# Minibinder mutations against a DNA repair-associated protein

The target is the Protein Implicated in DNA repair function with RecA and MutS, from Gammaproteobacteria.

Target sequence: MLQVRAETLAVHSAVSEACVQEMSSGILALAGADIAIAVSGYAGPEGGEDGTPAGTVWFAWNFRGQTETKRMCFAGDCETVVAKAVRYALAALSEKLAHWQ

Starting minibinder: MRYIDLIELMEEVSSFEEFEKKVLEAARKWAGEDHLFVVIVVNRKPRDEGEYIRLLAFLAKAAEEERRRRR

All structures and binding outcomes here are a model's predictions, and none has been measured.

## The binder's helices and the ends of its strand

The first mutant, Phe19→Leu in binder helix 2, leaves predicted affinity about the same. Phe19 rests against target Leu90, whereas the smaller leucine finds no steady partner. That aromatic contact appears dispensable, and the starting design remains the running best.

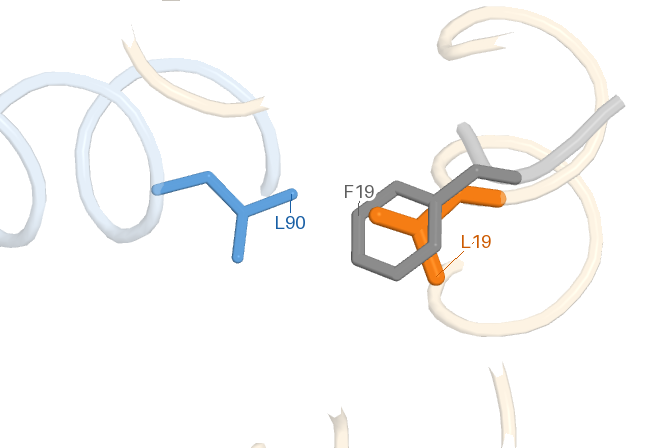
Phe19→Leu beside target Leu90, with the old side chain in gray, the new one in orange and the target in blue. Throughout, dashed lines are the polar contacts of just the one model drawn; a bond that most other predictions lack is treated as absent in the text.

Tyr3→Leu/Leu6→Ile/Leu36→Phe/Arg44→Glu is far inferior by the score and is dropped. The model cannot place it reliably, so only the old contacts offer clues. Binder Tyr3 touches target Ile27, while binder Leu6 and Arg44 only graze the surface. Leu36, on the binder's strand, sits among target Val39, Gly41, Val57 and Val82. A phenyl ring may crowd that site, though no mutation can be singled out.

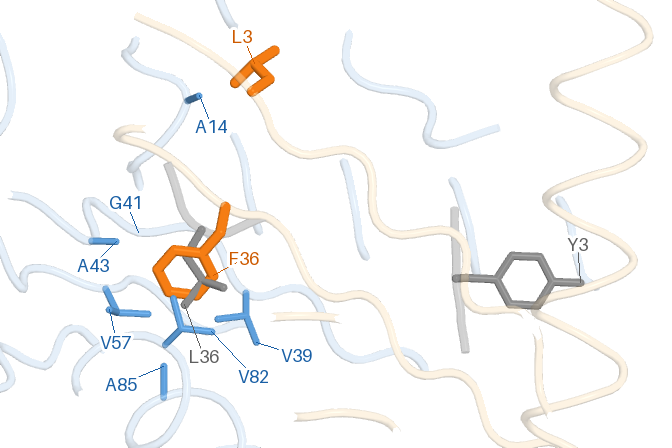
Leu36→Phe and Tyr3→Leu, with target residues including Val39, Gly41, Val57 and Val82.

With Leu59→Ala in helix 3, predicted affinity holds level and the running best stays. The leucine spans target Leu90, Leu93 and Ser94, but alanine reaches only Ser94. Elsewhere, binder Asp34 gains a backbone hydrogen bond with target Gly44, and binder Lys45 and Pro46 meet target Trp100. Either these gains offset the loss, or the leucine contributes little.

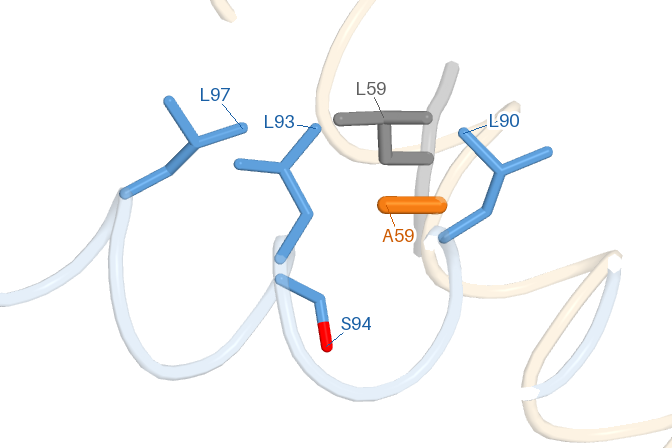
Leu59→Ala opposite target Leu90, Leu93, Ser94 and Leu97.

Glu20→Asp/Leu24→Gln/Tyr52→Asn/Leu59→Asn is expected to be a much weaker binder, has no dependable docked structure, and is set aside. In the running best, Glu20 forms a salt bridge with target Arg87, Leu24 covers target Val82, Ala83 and Val86, and Tyr52 has no steady contact. The shorter aspartate may strain the bridge, while polar amides at binder positions 24 and 59 would face a largely hydrophobic helix. These possible costs cannot be separated.

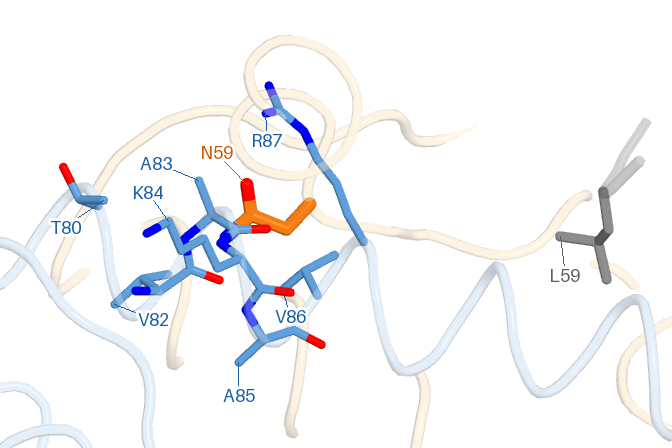
Leu59→Asn, with the mutant laid onto the earlier pose and target residues including Val82, Ala83, Val86 and Arg87.

Leu24→Ile raises predicted affinity and becomes the running best. This helix 2 side chain stays hydrophobic, keeping target Ala83 and Val86 but leaving Val82. Salt bridges appear between binder Arg28 and target Glu79 and between binder Arg67 and target Glu95, while binder Asp34, Leu36 and Leu59 lose some contact. The β-branched isoleucine may seat the helix differently, since its own contacts do not explain the gain.

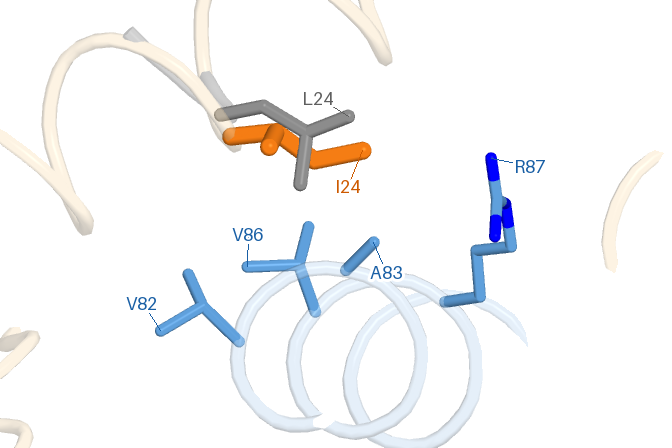
Leu24→Ile against target Val82, Ala83, Val86 and Arg87.

Arg44→Met, in the loop after the strand, is superior by the score and is carried forward. The arginine has no steady partner. Methionine lies against target Asp34 and Ile35, and its backbone forms a hydrogen bond to that aspartate. A flexible nonpolar chain plausibly suits the isoleucine surface better than a charged one. The gain comes although binder Arg28 loses its salt bridge with target Glu79.

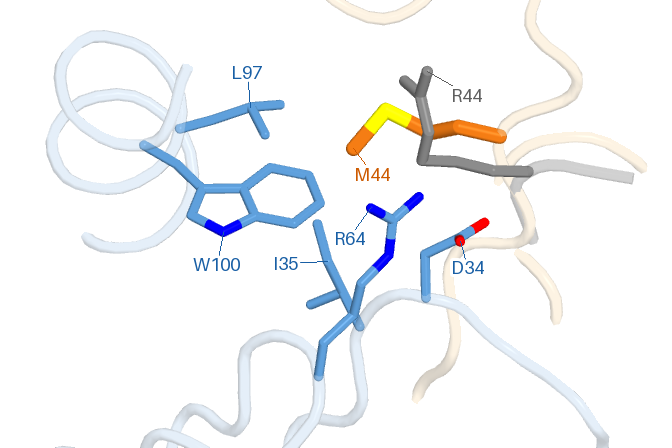
Arg44→Met with target Asp34, Ile35, Arg64, Leu97 and Trp100.

## The strand pairing and the neighboring target helix

With Val23→Ile/Ile40→Met/Val42→Ala/Tyr52→Trp, predicted affinity rises, and all four mutations join the running best. Binder Ile23 keeps target Val86, binder Met40 keeps target Ile37, and both now reach target Leu90. Binder Ala42 preserves the valine's backbone hydrogen bonds with target Asp34 and Ile35, along with its packing on the latter. In helix 3, Trp52 settles on target Ile35 and Leu97, where tyrosine only brushes Leu97. Fuller hydrophobic packing is a likely reason, but the credit belongs to the set.

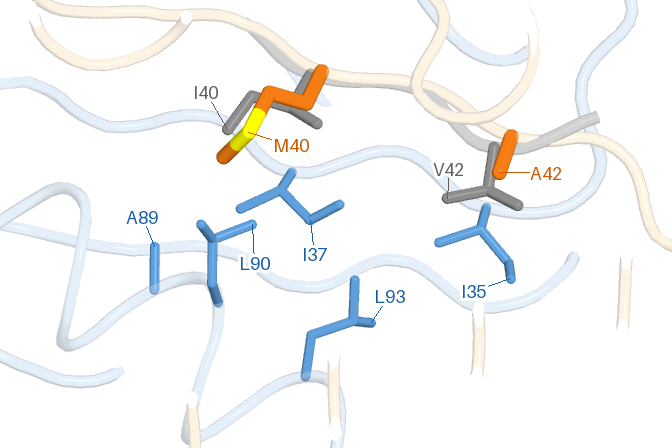
Ile40→Met and Val42→Ala with target Ile35, Ile37, Ala89, Leu90 and Leu93.

Glu20→Ala makes predicted affinity fall sharply and is discarded. In helix 2, the glutamate both lies against target Arg87 and pairs with its charge. Alanine has neither the reach nor the charge, and the model no longer finds a convincing complex. Because this mutation stands alone, it points to the salt bridge as an anchor.

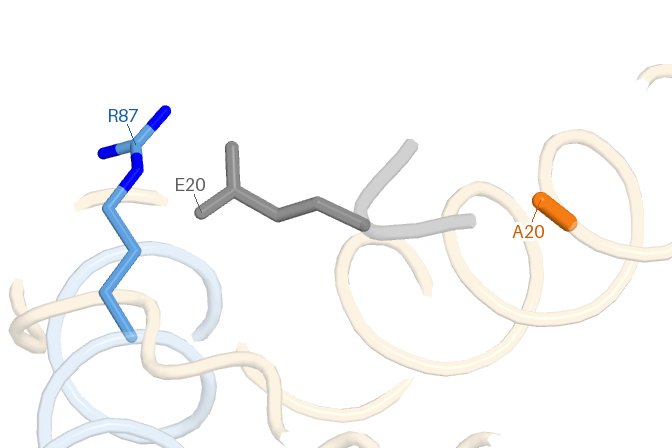
Glu20→Ala near target Arg87, with the mutant laid onto the earlier pose.

The mutant Val38→Ile/Ala42→Glu/Leu56→Phe/Arg70→Leu is markedly inferior by the score and is not kept. Binder Ile38 and Phe56 retain the old contacts with target Val39 and Leu97 respectively, and position 70 loses only a glancing touch on target Tyr88. Binder Glu42 keeps its backbone hydrogen bonds, but both it and Trp52 lose their packing against target Ile35. A carboxylate beside this hydrophobic patch and the acidic target Asp34 is a plausible cause, though it is not tested alone.

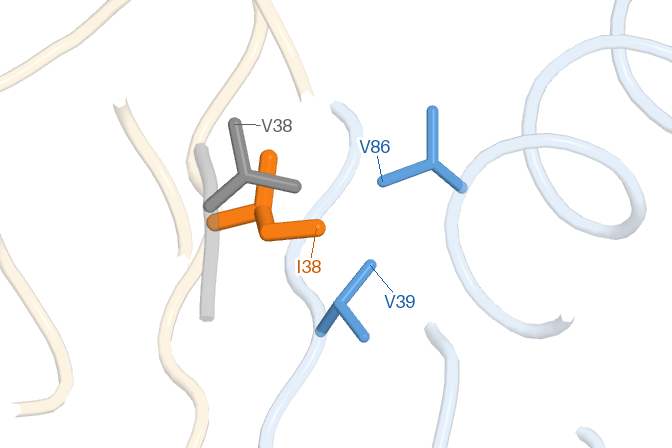
Val38→Ile with target Val39 and Val86.

Predicted affinity falls steeply for Tyr3→Phe/Ile23→Val/Arg28→Glu/Leu59→Tyr, so the running best stands. Binder Phe3 keeps target Ile27 but loses Ala31, while binder Val23 keeps the isoleucine's partners. Binder Arg28 lies against target Glu79 and hydrogen bonds to its backbone. Glutamate does neither, perhaps because the like charges repel. Binder Tyr59 trades target Leu90 for Leu97, and binder Trp52 leaves target Ile35 for Trp100. Both the charge reversal and the added bulk may contribute.

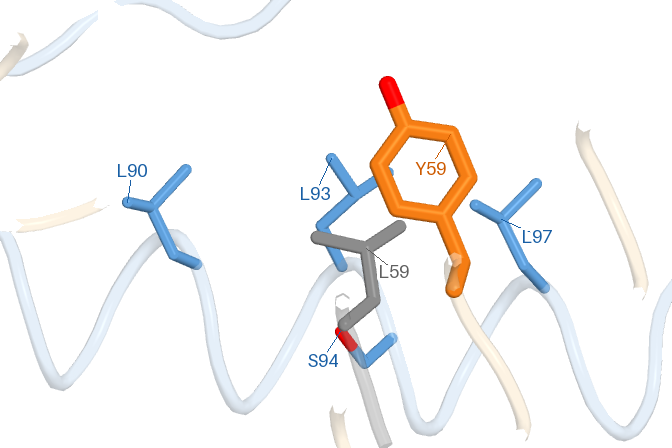
Leu59→Tyr facing target Leu90, Leu93, Ser94 and Leu97.

Asp34→Gly/Val39→Gln/Asn43→Asp/Ala60→Asp is expected to be a stronger binder and takes over as the running best. In the loop before the strand, binder Asp34 has no steady contact, whereas glycine forms backbone hydrogen bonds with target Ala43 and Gly44. Its conformational freedom may let the strand pairing extend. Binder Gln39 still meets target Ile27, and binder Asp60, like the alanine, only skims target Ser94. Binder Asp43 exchanges a hydrogen bond to the backbone of target Asp34 for a close approach of like charges. Binder Ile24, Ala62 and Glu65 also gain packing on the target helix, while Arg28 and Arg69 lose some. The set improves as a whole, which does not mean that every member helps.

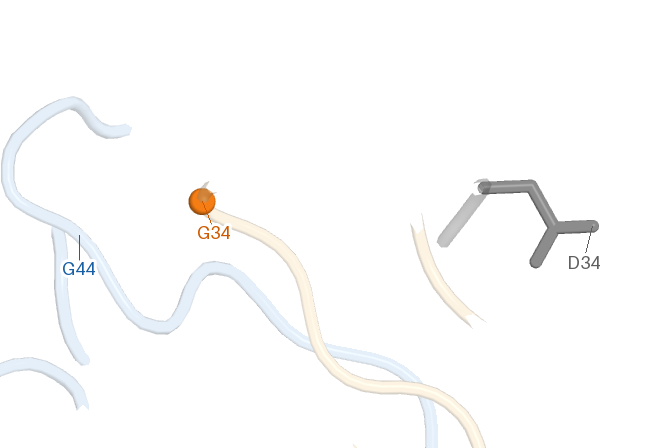
Asp34→Gly beside target Gly44, with the old binder laid onto the new pose.

For Leu36→Arg/Phe37→Val/Val38→Ile/Ala62→Ile, predicted affinity falls a long way, and the mutations are rejected. Binder Leu36 fills a pocket lined by target Val57, Val81, Val82 and Ala85. Arginine instead lies on target Tyr42 and bonds to the backbone of target Gly47. The pose shifts: binder Ile38 pairs with target Gly41 in place of Val39, and binder Val37 leaves target Met23 for Ala14, Val15 and Tyr42. Binder Ile62 keeps the alanine's partners. The strand probably slips to avoid burying a charge, although the other mutations may play a part.

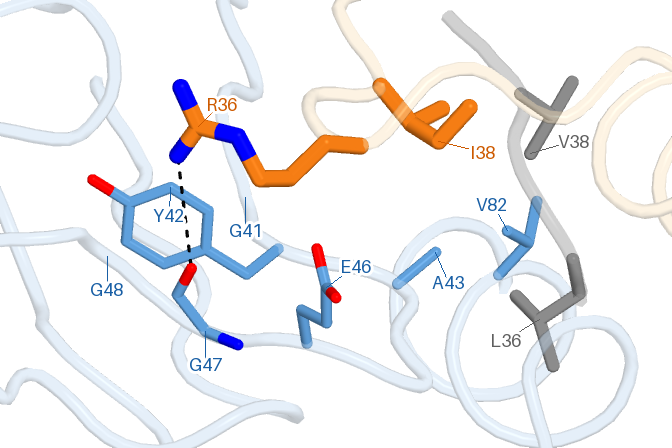
Leu36→Arg and Val38→Ile near target Gly41, Tyr42, Ala43, Gly47 and Val82, with the old binder laid onto the new pose.

## The binder's termini and loops

Arg69→Asp, near the end of helix 3, is about equal by the score and is not adopted. Where arginine has no steady contact, aspartate forms a salt bridge with target Arg87. That residue already pairs with binder Glu20, so another acidic partner may add little.

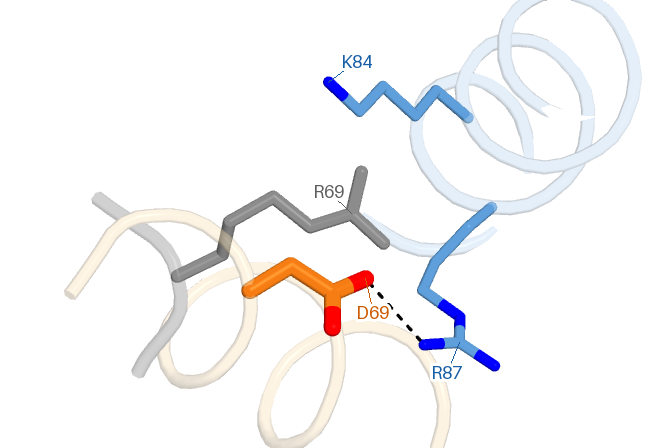
Arg69→Asp with target Lys84 and Arg87.

Met1→Phe/Tyr3→Phe/Glu20→Ala/Glu66→Asp is expected to be a far weaker binder and is dropped, with no trustworthy pose to inspect. In the running best, Met1 touches target Met1, Gln3 and Ile27, binder Tyr3 covers target Ile27 and Ala31, and binder Glu66 meets target Ala91. Glu20→Ala has a similarly large effect alone, so losing the bridge to target Arg87 could account for the result. The other mutations cannot be judged from it.

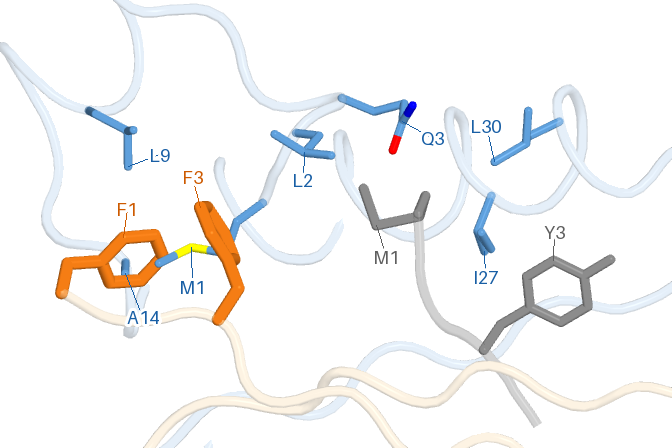
Met1→Phe and Tyr3→Phe near target Met1, Gln3, Ile27 and Leu30, with the mutant laid onto the earlier pose.

Lys45→Arg leaves predicted affinity essentially unchanged, and the lysine stays. This loop residue only brushes target Asp34, and arginine makes no steady contact, as fits a conservative swap at the rim of the interface.

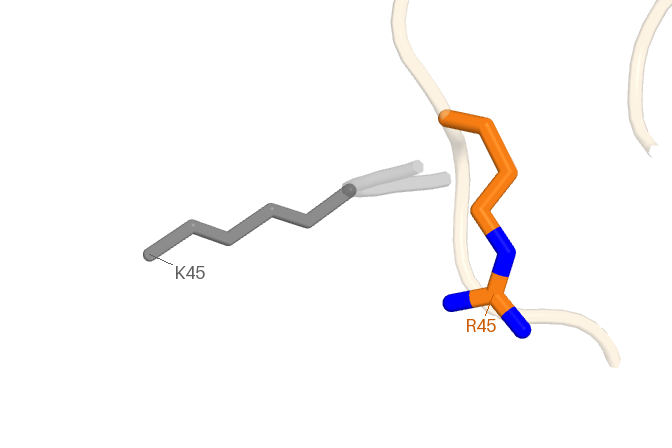
Lys45→Arg, with no target residue close enough to be drawn.

Arg2→Met, in the N-terminal loop, is on a par with the running best by the score and is not retained. Neither side chain holds a steady target contact. Binder Asp60 gains a hydrogen bond to target Ser94, while binder Ile24, Ala62 and Glu65 lose some packing, with no evident net effect.

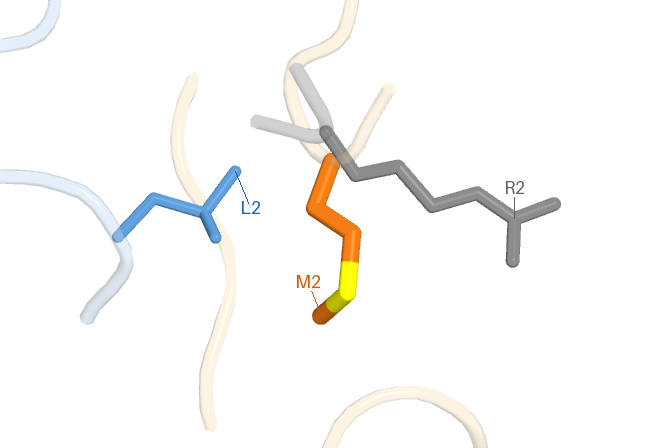
Arg2→Met near target Leu2.

## The whole interface

The overall best design carries Val23→Ile/Leu24→Ile/Asp34→Gly/Val39→Gln/Ile40→Met/Val42→Ala/Asn43→Asp/Arg44→Met/Tyr52→Trp/Ala60→Asp. Its predicted affinity is far above that of the start, and its interface is modelled with confidence.

Final sequence: MRYIDLIELMEEVSSFEEFEKKIIEAARKWAGEGHLFVQMVADMKPRDEGEWIRLLAFLDKAAEEERRRRR

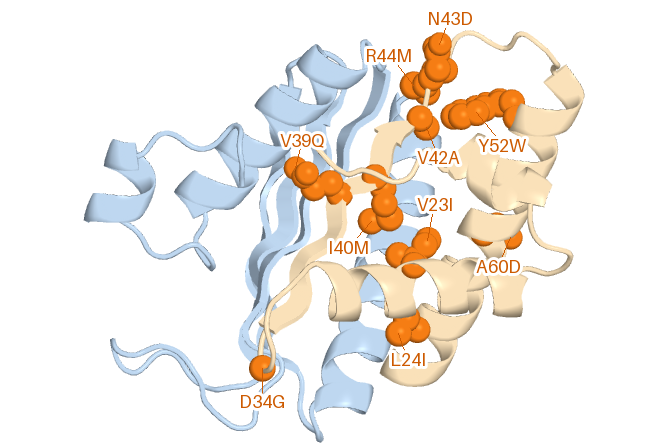
The final complex, with the target in pale blue, the binder in pale orange and side chains that differ from the start as orange spheres.

The predictions favor a binder strand that pairs, backbone to backbone, with the target stretch from Asp34 to Gly44. Along the binder, they favor leucine in the hydrophobic pocket at position 36 and methionine at 44, against target Ile35. Glycine at 34, methionine at 40, a small nonpolar residue at 42 and tryptophan at 52 also fit, though their support comes only from combined mutations.

Against the target helix, the predictions favor binder Glu20 paired with target Arg87, and hydrophobic side chains at binder positions 23 and 24, particularly isoleucine at 24. Binder positions 19 and 59 tolerate smaller nonpolar residues, and the swaps tried at 2, 45 and 69 make little difference. The clearest thing to avoid is removing Glu20. Combined mutants also suggest avoiding bulk or charge at 36, acidic residues at 28 or 42, and polar side chains at 24 or 59.